Designing a nanobody against human Protocadherin Fat 4

The target was a cadherin domain of human Protocadherin Fat 4.

Target sequence: PTDMLDLTVEENIGDGSKIMQLTAMDADEGANALVTYTIISGADDSFRIDPESGDLIATRRLDRERRSKYSLLVRADDGLQSSDMRINITVSDVNDHTPKF

Starting nanobody, numbered sequentially along the chain: DVQLVESGGGLVQPGGSLRLSCAASGRTISDDAMGWFRQAPGKEREFVVAIFRRGTTVDAVSLEGRFTISRDNAKNTVYLQINSLRPEDTAVYYCASDDSSSGSTSTDYDNYDYWGQGTLVTVSS

All structures and effects on binding were computed, not measured, with each outcome reflecting how a structure prediction model judged the interface.

1. The first mutant combined S104→R and D110→R in the binder's CDR3 and was expected to enhance affinity. S104 had hydrogen-bonded to target D6, whereas arginine formed a salt bridge with that carboxylate and laid its long side chain against target M4. Binder T107 gained a backbone hydrogen bond with target D6 and contact with L7, and binder T56 reached target A24. Position 110 had no lasting contact in either form, so R104 was the likelier contributor, although neither swap was tested alone. This mutant became the working design.

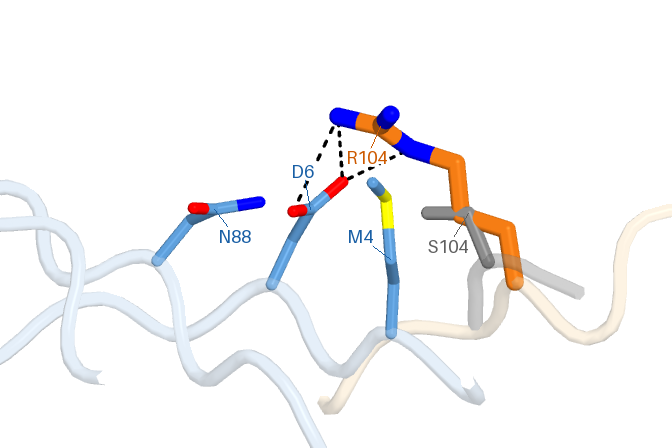
Binder S104→R beside target M4, D6 and N88, with the old side chain in gray, the new one in orange and target residues in blue. Throughout, dashed lines are the polar contacts of just the one model drawn; only those that persist from model to model count as bonds in the text.

2. R104→S and T105→P, both in CDR3, were predicted to destabilize the complex severely. The mutant could not be placed reliably on the target, so its contacts were unknown. Serine could not keep the salt bridge to target D6, and proline, lacking an amide hydrogen, probably disturbed the backbone pairing of binder T105 with target M4 and D6. Both swaps were discarded.

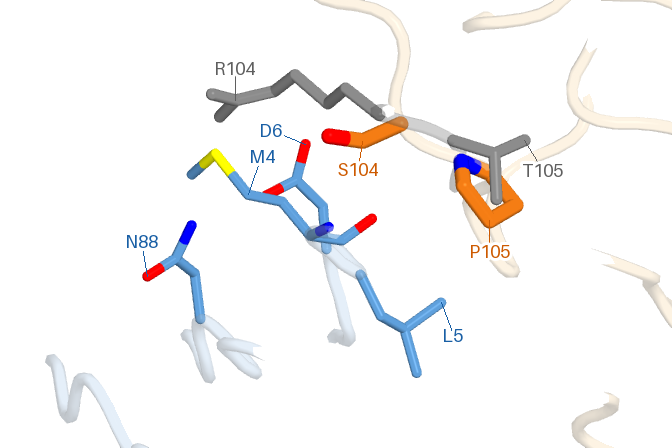
Binder R104→S and T105→P with target M4, L5, D6 and N88.

3. The CDR3 swap T107→D was predicted to be harmless but no improvement. Like threonine, aspartate hydrogen-bonded through its backbone to target D6 and rested against L7. A main-chain bond can survive a change of side chain, which may explain the tolerance. The working design kept T107.

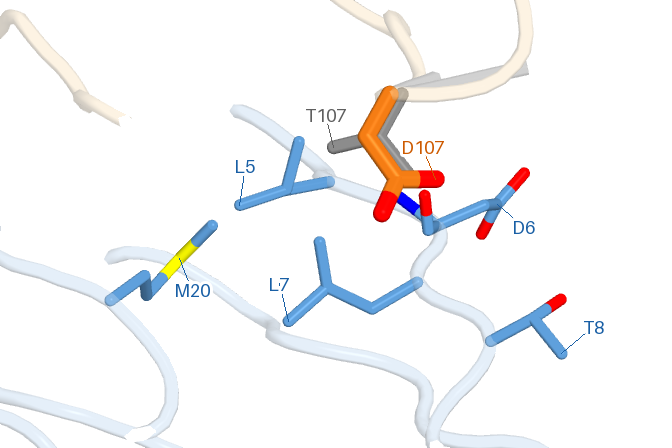
Binder T107→D near target L5, D6, L7, T8 and M20.

4. In CDR2, G55→N together with V58→I was disfavored by the calculation. V58 had sat against a hydrophobic patch of target L5, M20 and L22, and isoleucine, despite being larger, lost the contact with L22. Binder position 55 only grazed target T23 and M25, plus A27 once it was asparagine. Either crowding at 58 or the loss of glycine's flexibility could have been responsible, and neither swap was kept.

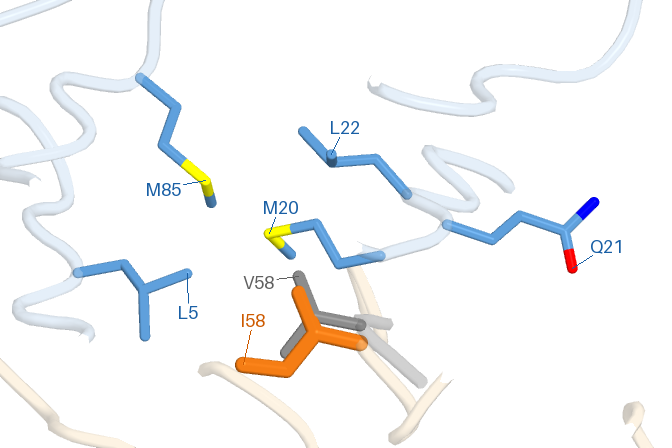
Binder V58→I among target L5, M20, Q21, L22 and M85.

5. For R53→K in CDR2, the predicted effect was neutral. Arginine had only brushed target P1 and D3 in the working design, and lysine found no steady partner, so there was apparently little to lose. Binder T107 also slipped away from target L7 without evident cost. R53 stayed.

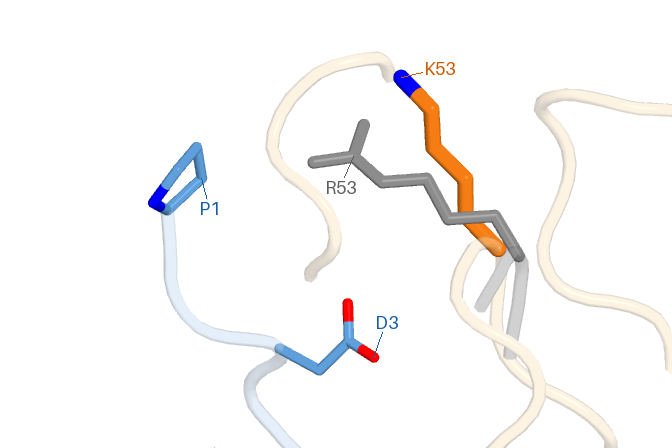
Binder R53→K with target P1 and D3.

6. G103→N in CDR3 was predicted to stabilize the complex. Glycine and asparagine made the same backbone hydrogen bond with target M4, and the new contact appeared elsewhere, between binder V58 and target M85. The local contacts did not explain the gain, though replacing a flexible glycine may have steadied the loop. N103 entered the working design.

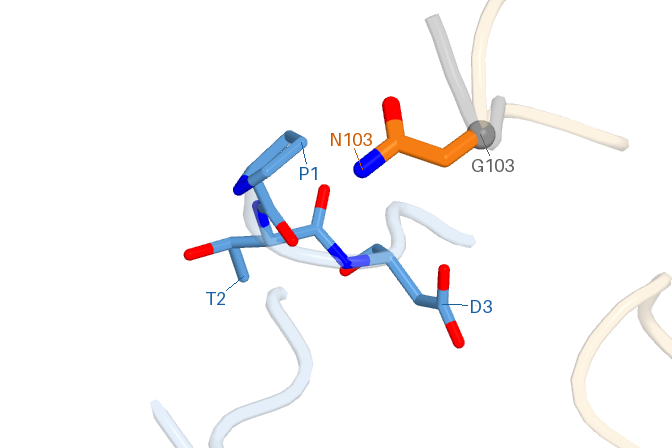
Binder G103→N next to target P1, T2 and D3.

7. The CDR2 mutant V58→A was expected to leave affinity about the same. Valine had touched target L5, M20 and M85, while alanine reached only M20. Since the lost hydrophobic contact carried no clear penalty, valine's bulk seemed dispensable here. The working design retained V58.

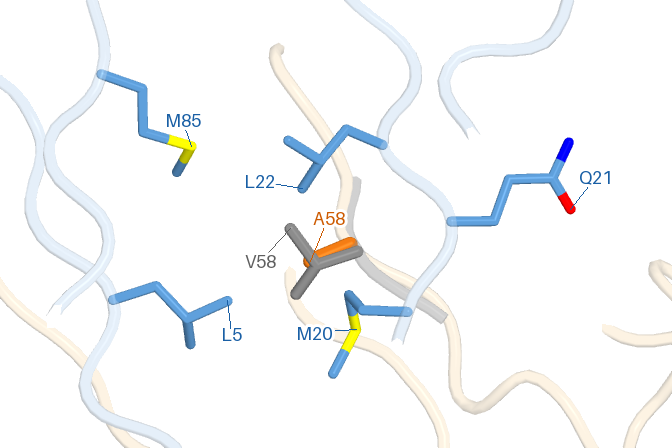
Binder V58→A facing target L5, M20, Q21, L22 and M85.

8. F52→L in CDR2 came with T105→V and T107→V in CDR3, and the predicted effect was positive. Leucine kept phenylalanine's contacts with target D3 and M85 but gave up M4 and L5. Both valines preserved the backbone pairing, with V105 adding contact with target L5 and V107 remaining against target L7. Binder R54 now met target D3 and hydrogen-bonded to it through its backbone, while binder T56 left target M85 and binder S106 lost its bond to target D6. Replacing threonine's hydroxyl with a methyl plausibly suited the target's leucines, but no swap could be credited separately. All three were carried forward.

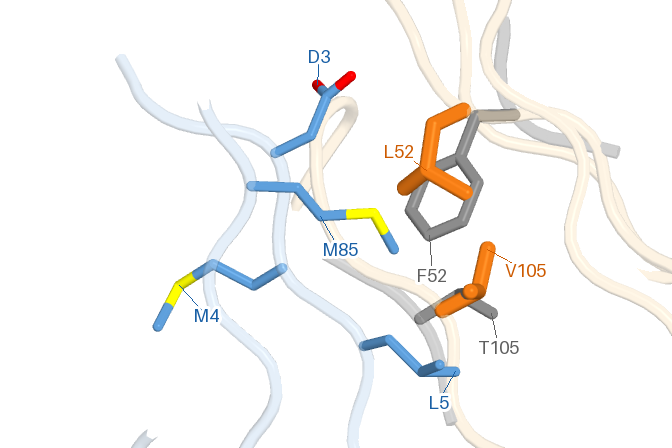
Binder F52→L and T105→V with target D3, M4, L5 and M85.

9. The neighboring CDR2 swaps R53→K and R54→I were expected to reduce affinity. The contacts gave no clear reason: I54 retained arginine's backbone bond and contact with target D3, K53 gained a backbone bond to that aspartate, and binder N103 also came against it. Because R53→K alone had been neutral in an earlier background, suspicion fell on R54→I, which removed a positive charge near an acidic target residue. Both arginines stayed.

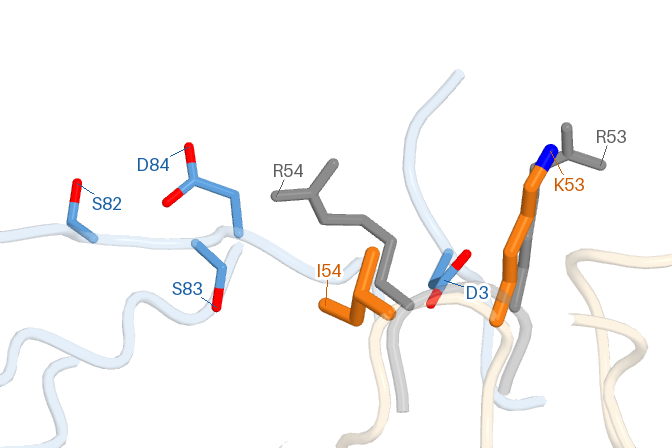
Binder R53→K and R54→I near target D3, S82, S83 and D84.

10. The calculation neither favored nor disfavored V107→I with N111→D in CDR3. Isoleucine reproduced valine's backbone bond to target D6 and its contact with L7, and binder position 111 had no persistent partner before or after. Position 107 again appeared tolerant of different side chains. The working design was unchanged.

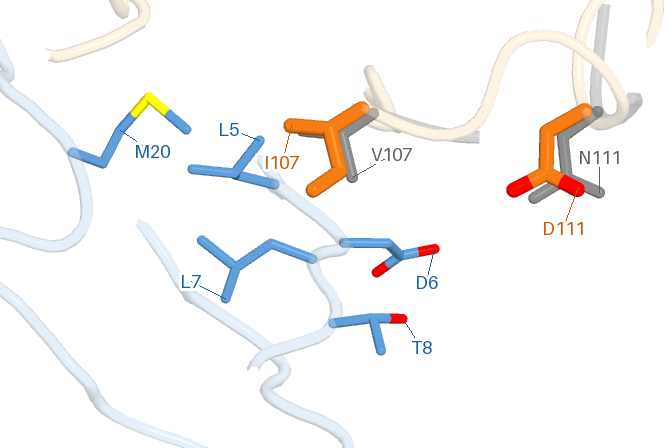
Binder V107→I and N111→D with target L5, D6, L7, T8 and M20.

11. V58→Q in CDR2 was predicted to be very harmful. Valine had lain against target L5, M20 and L22, but with glutamine no trustworthy arrangement of the complex emerged. A longer, polar side chain probably fitted poorly in this hydrophobic patch, where its amide would shed water without finding good hydrogen-bond partners. The swap was dropped.

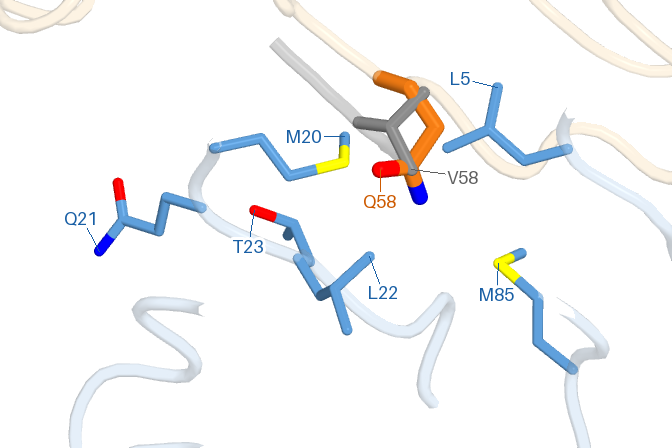
Binder V58→Q among target L5, M20, Q21, L22, T23 and M85.

12. V58→A was tried again, now alongside L52, V105 and V107, and was favored by the calculation. Alanine lost valine's contact with target L22 but touched both L5 and M20, whereas in mutant 7 it had reached only M20. Binder R53 also gained a backbone hydrogen bond to target D3. The intervening swaps may have let CDR2 settle closer around a small side chain, showing how a swap's predicted value could depend on its background. A58 joined the working design.

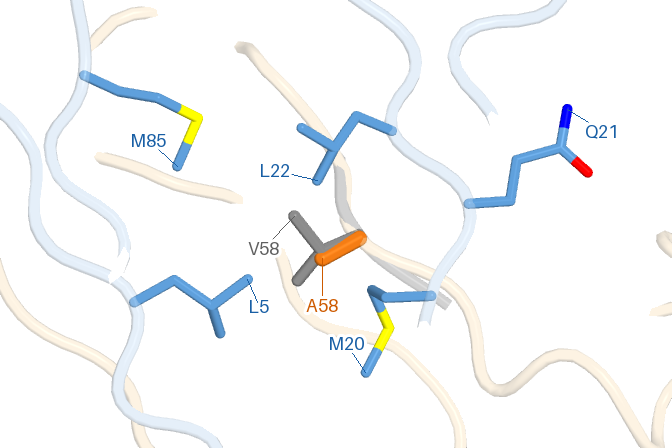
Binder V58→A beside target L5, M20, Q21, L22 and M85.

13. Pairing D31→N in CDR1 with D108→T in CDR3 had essentially no predicted effect. Position 31 did not engage the target in either form, and T108 only skimmed target T8, where aspartate had made no stable contact. These charges were probably too peripheral to matter, and neither swap was adopted.

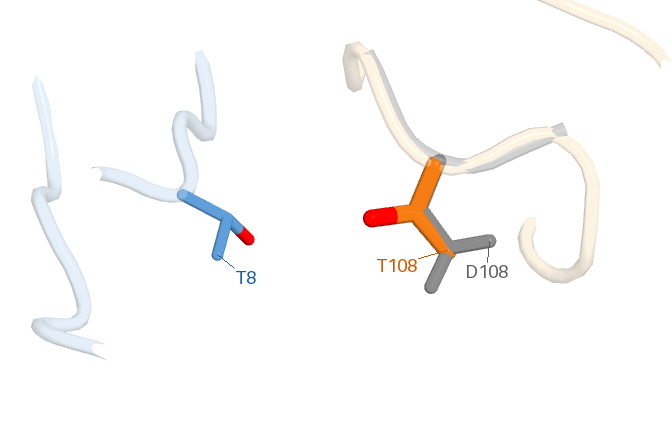
Binder D108→T with target T8.

14. A mutant carrying I29→V and D32→H in CDR1 and N111→D in CDR3 was predicted to leave the complex about as stable as before. Neither CDR1 position held a contact before or after. D111 brought a negative charge near target D6, binder N103 gained contact with target T2, and binder R53 lost its backbone bond to target D3. These changes were presumably minor or offsetting, and the swaps were not kept.

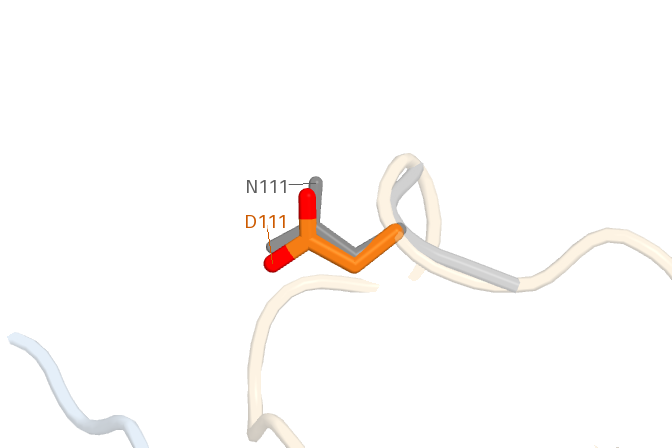
Binder N111→D, with no target residue near enough to be drawn.

15. L52→T in CDR2 was expected to reduce affinity sharply. Leucine had bridged target D3 and M85, while threonine hydrogen-bonded to D3 and no longer reached M85. Binder T56 also bonded to target D3 but left A24, and binder R53 and R54 lost their backbone bonds to target D3. The short polar residue seemed to sacrifice a hydrophobic anchor and rearrange the loop's bonding, a loss that the new hydrogen bonds did not repay. L52 remained.

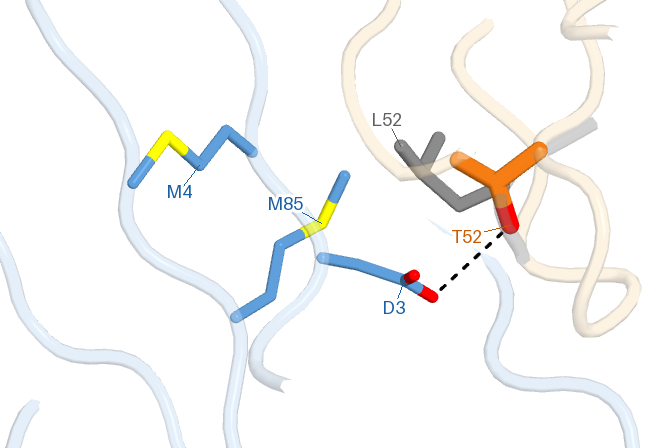
Binder L52→T next to target D3, M4 and M85.

16. On its own, the CDR1 swap I29→V was predicted to be neither helpful nor harmful. Neither side chain had a sustained contact with the target. Binder R53 lost its backbone bond to target D3, as in mutant 14, suggesting that this bond mattered little by itself. I29 was retained.

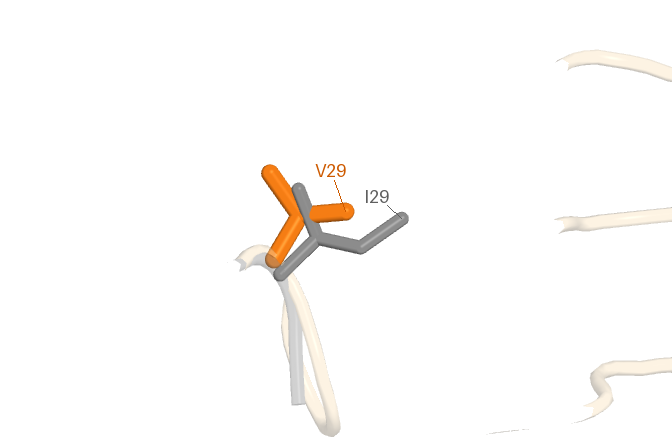
Binder I29→V, with no target residue close enough to show.

The best design overall was mutant 12, which the calculation favored by a large margin over the start and whose interface was predicted with confidence. It carried F52→L, V58→A, G103→N, S104→R, T105→V, T107→V and D110→R.

Final sequence: DVQLVESGGGLVQPGGSLRLSCAASGRTISDDAMGWFRQAPGKEREFVVAILRRGTTADAVSLEGRFTISRDNAKNTVYLQINSLRPEDTAVYYCASDDSSSNRVSVDYRNYDYWGQGTLVTVSS

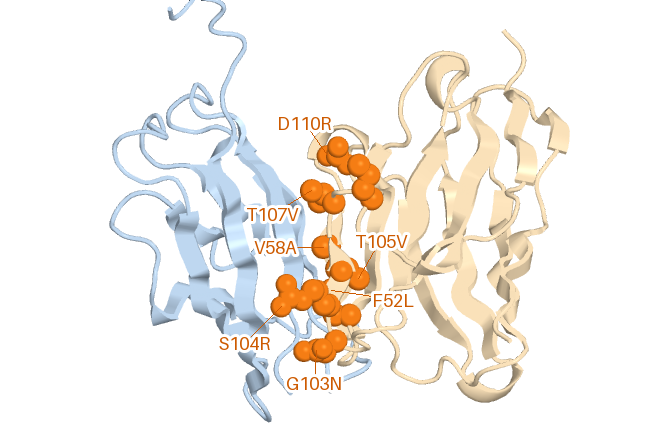
The final complex, with the target in pale blue, the binder in pale orange and side chains that differ from the start as orange spheres.

The predictions favored a binder that paired its backbone with two stretches of the target. In CDR3, N103, V105 and V107 bonded to target M4 and D6, and in CDR2, T57 and D59 bonded to target T23 and Q21. Framework residues F47 and V61 added hydrophobic contact around target M20.

Among the binder's side chains, the predictions favored a hydrophobic residue at 52 long enough to reach target M85, and a small nonpolar one at 58 against target L5 and M20. Asparagine was preferred to glycine at 103, and in the final model it also bonded to the backbone of target T2. Arginine at 104 beside target D6, arginine at 54 beside target D3 and valine at 105 against target L5 were supported only by combined swaps. Position 107 was tolerant, and the CDR1 swaps made little difference. The clearest things to avoid were polar replacements such as threonine at 52 or glutamine at 58 and, with less certain attribution, extra bulk at 58 or proline within the paired stretch of CDR3.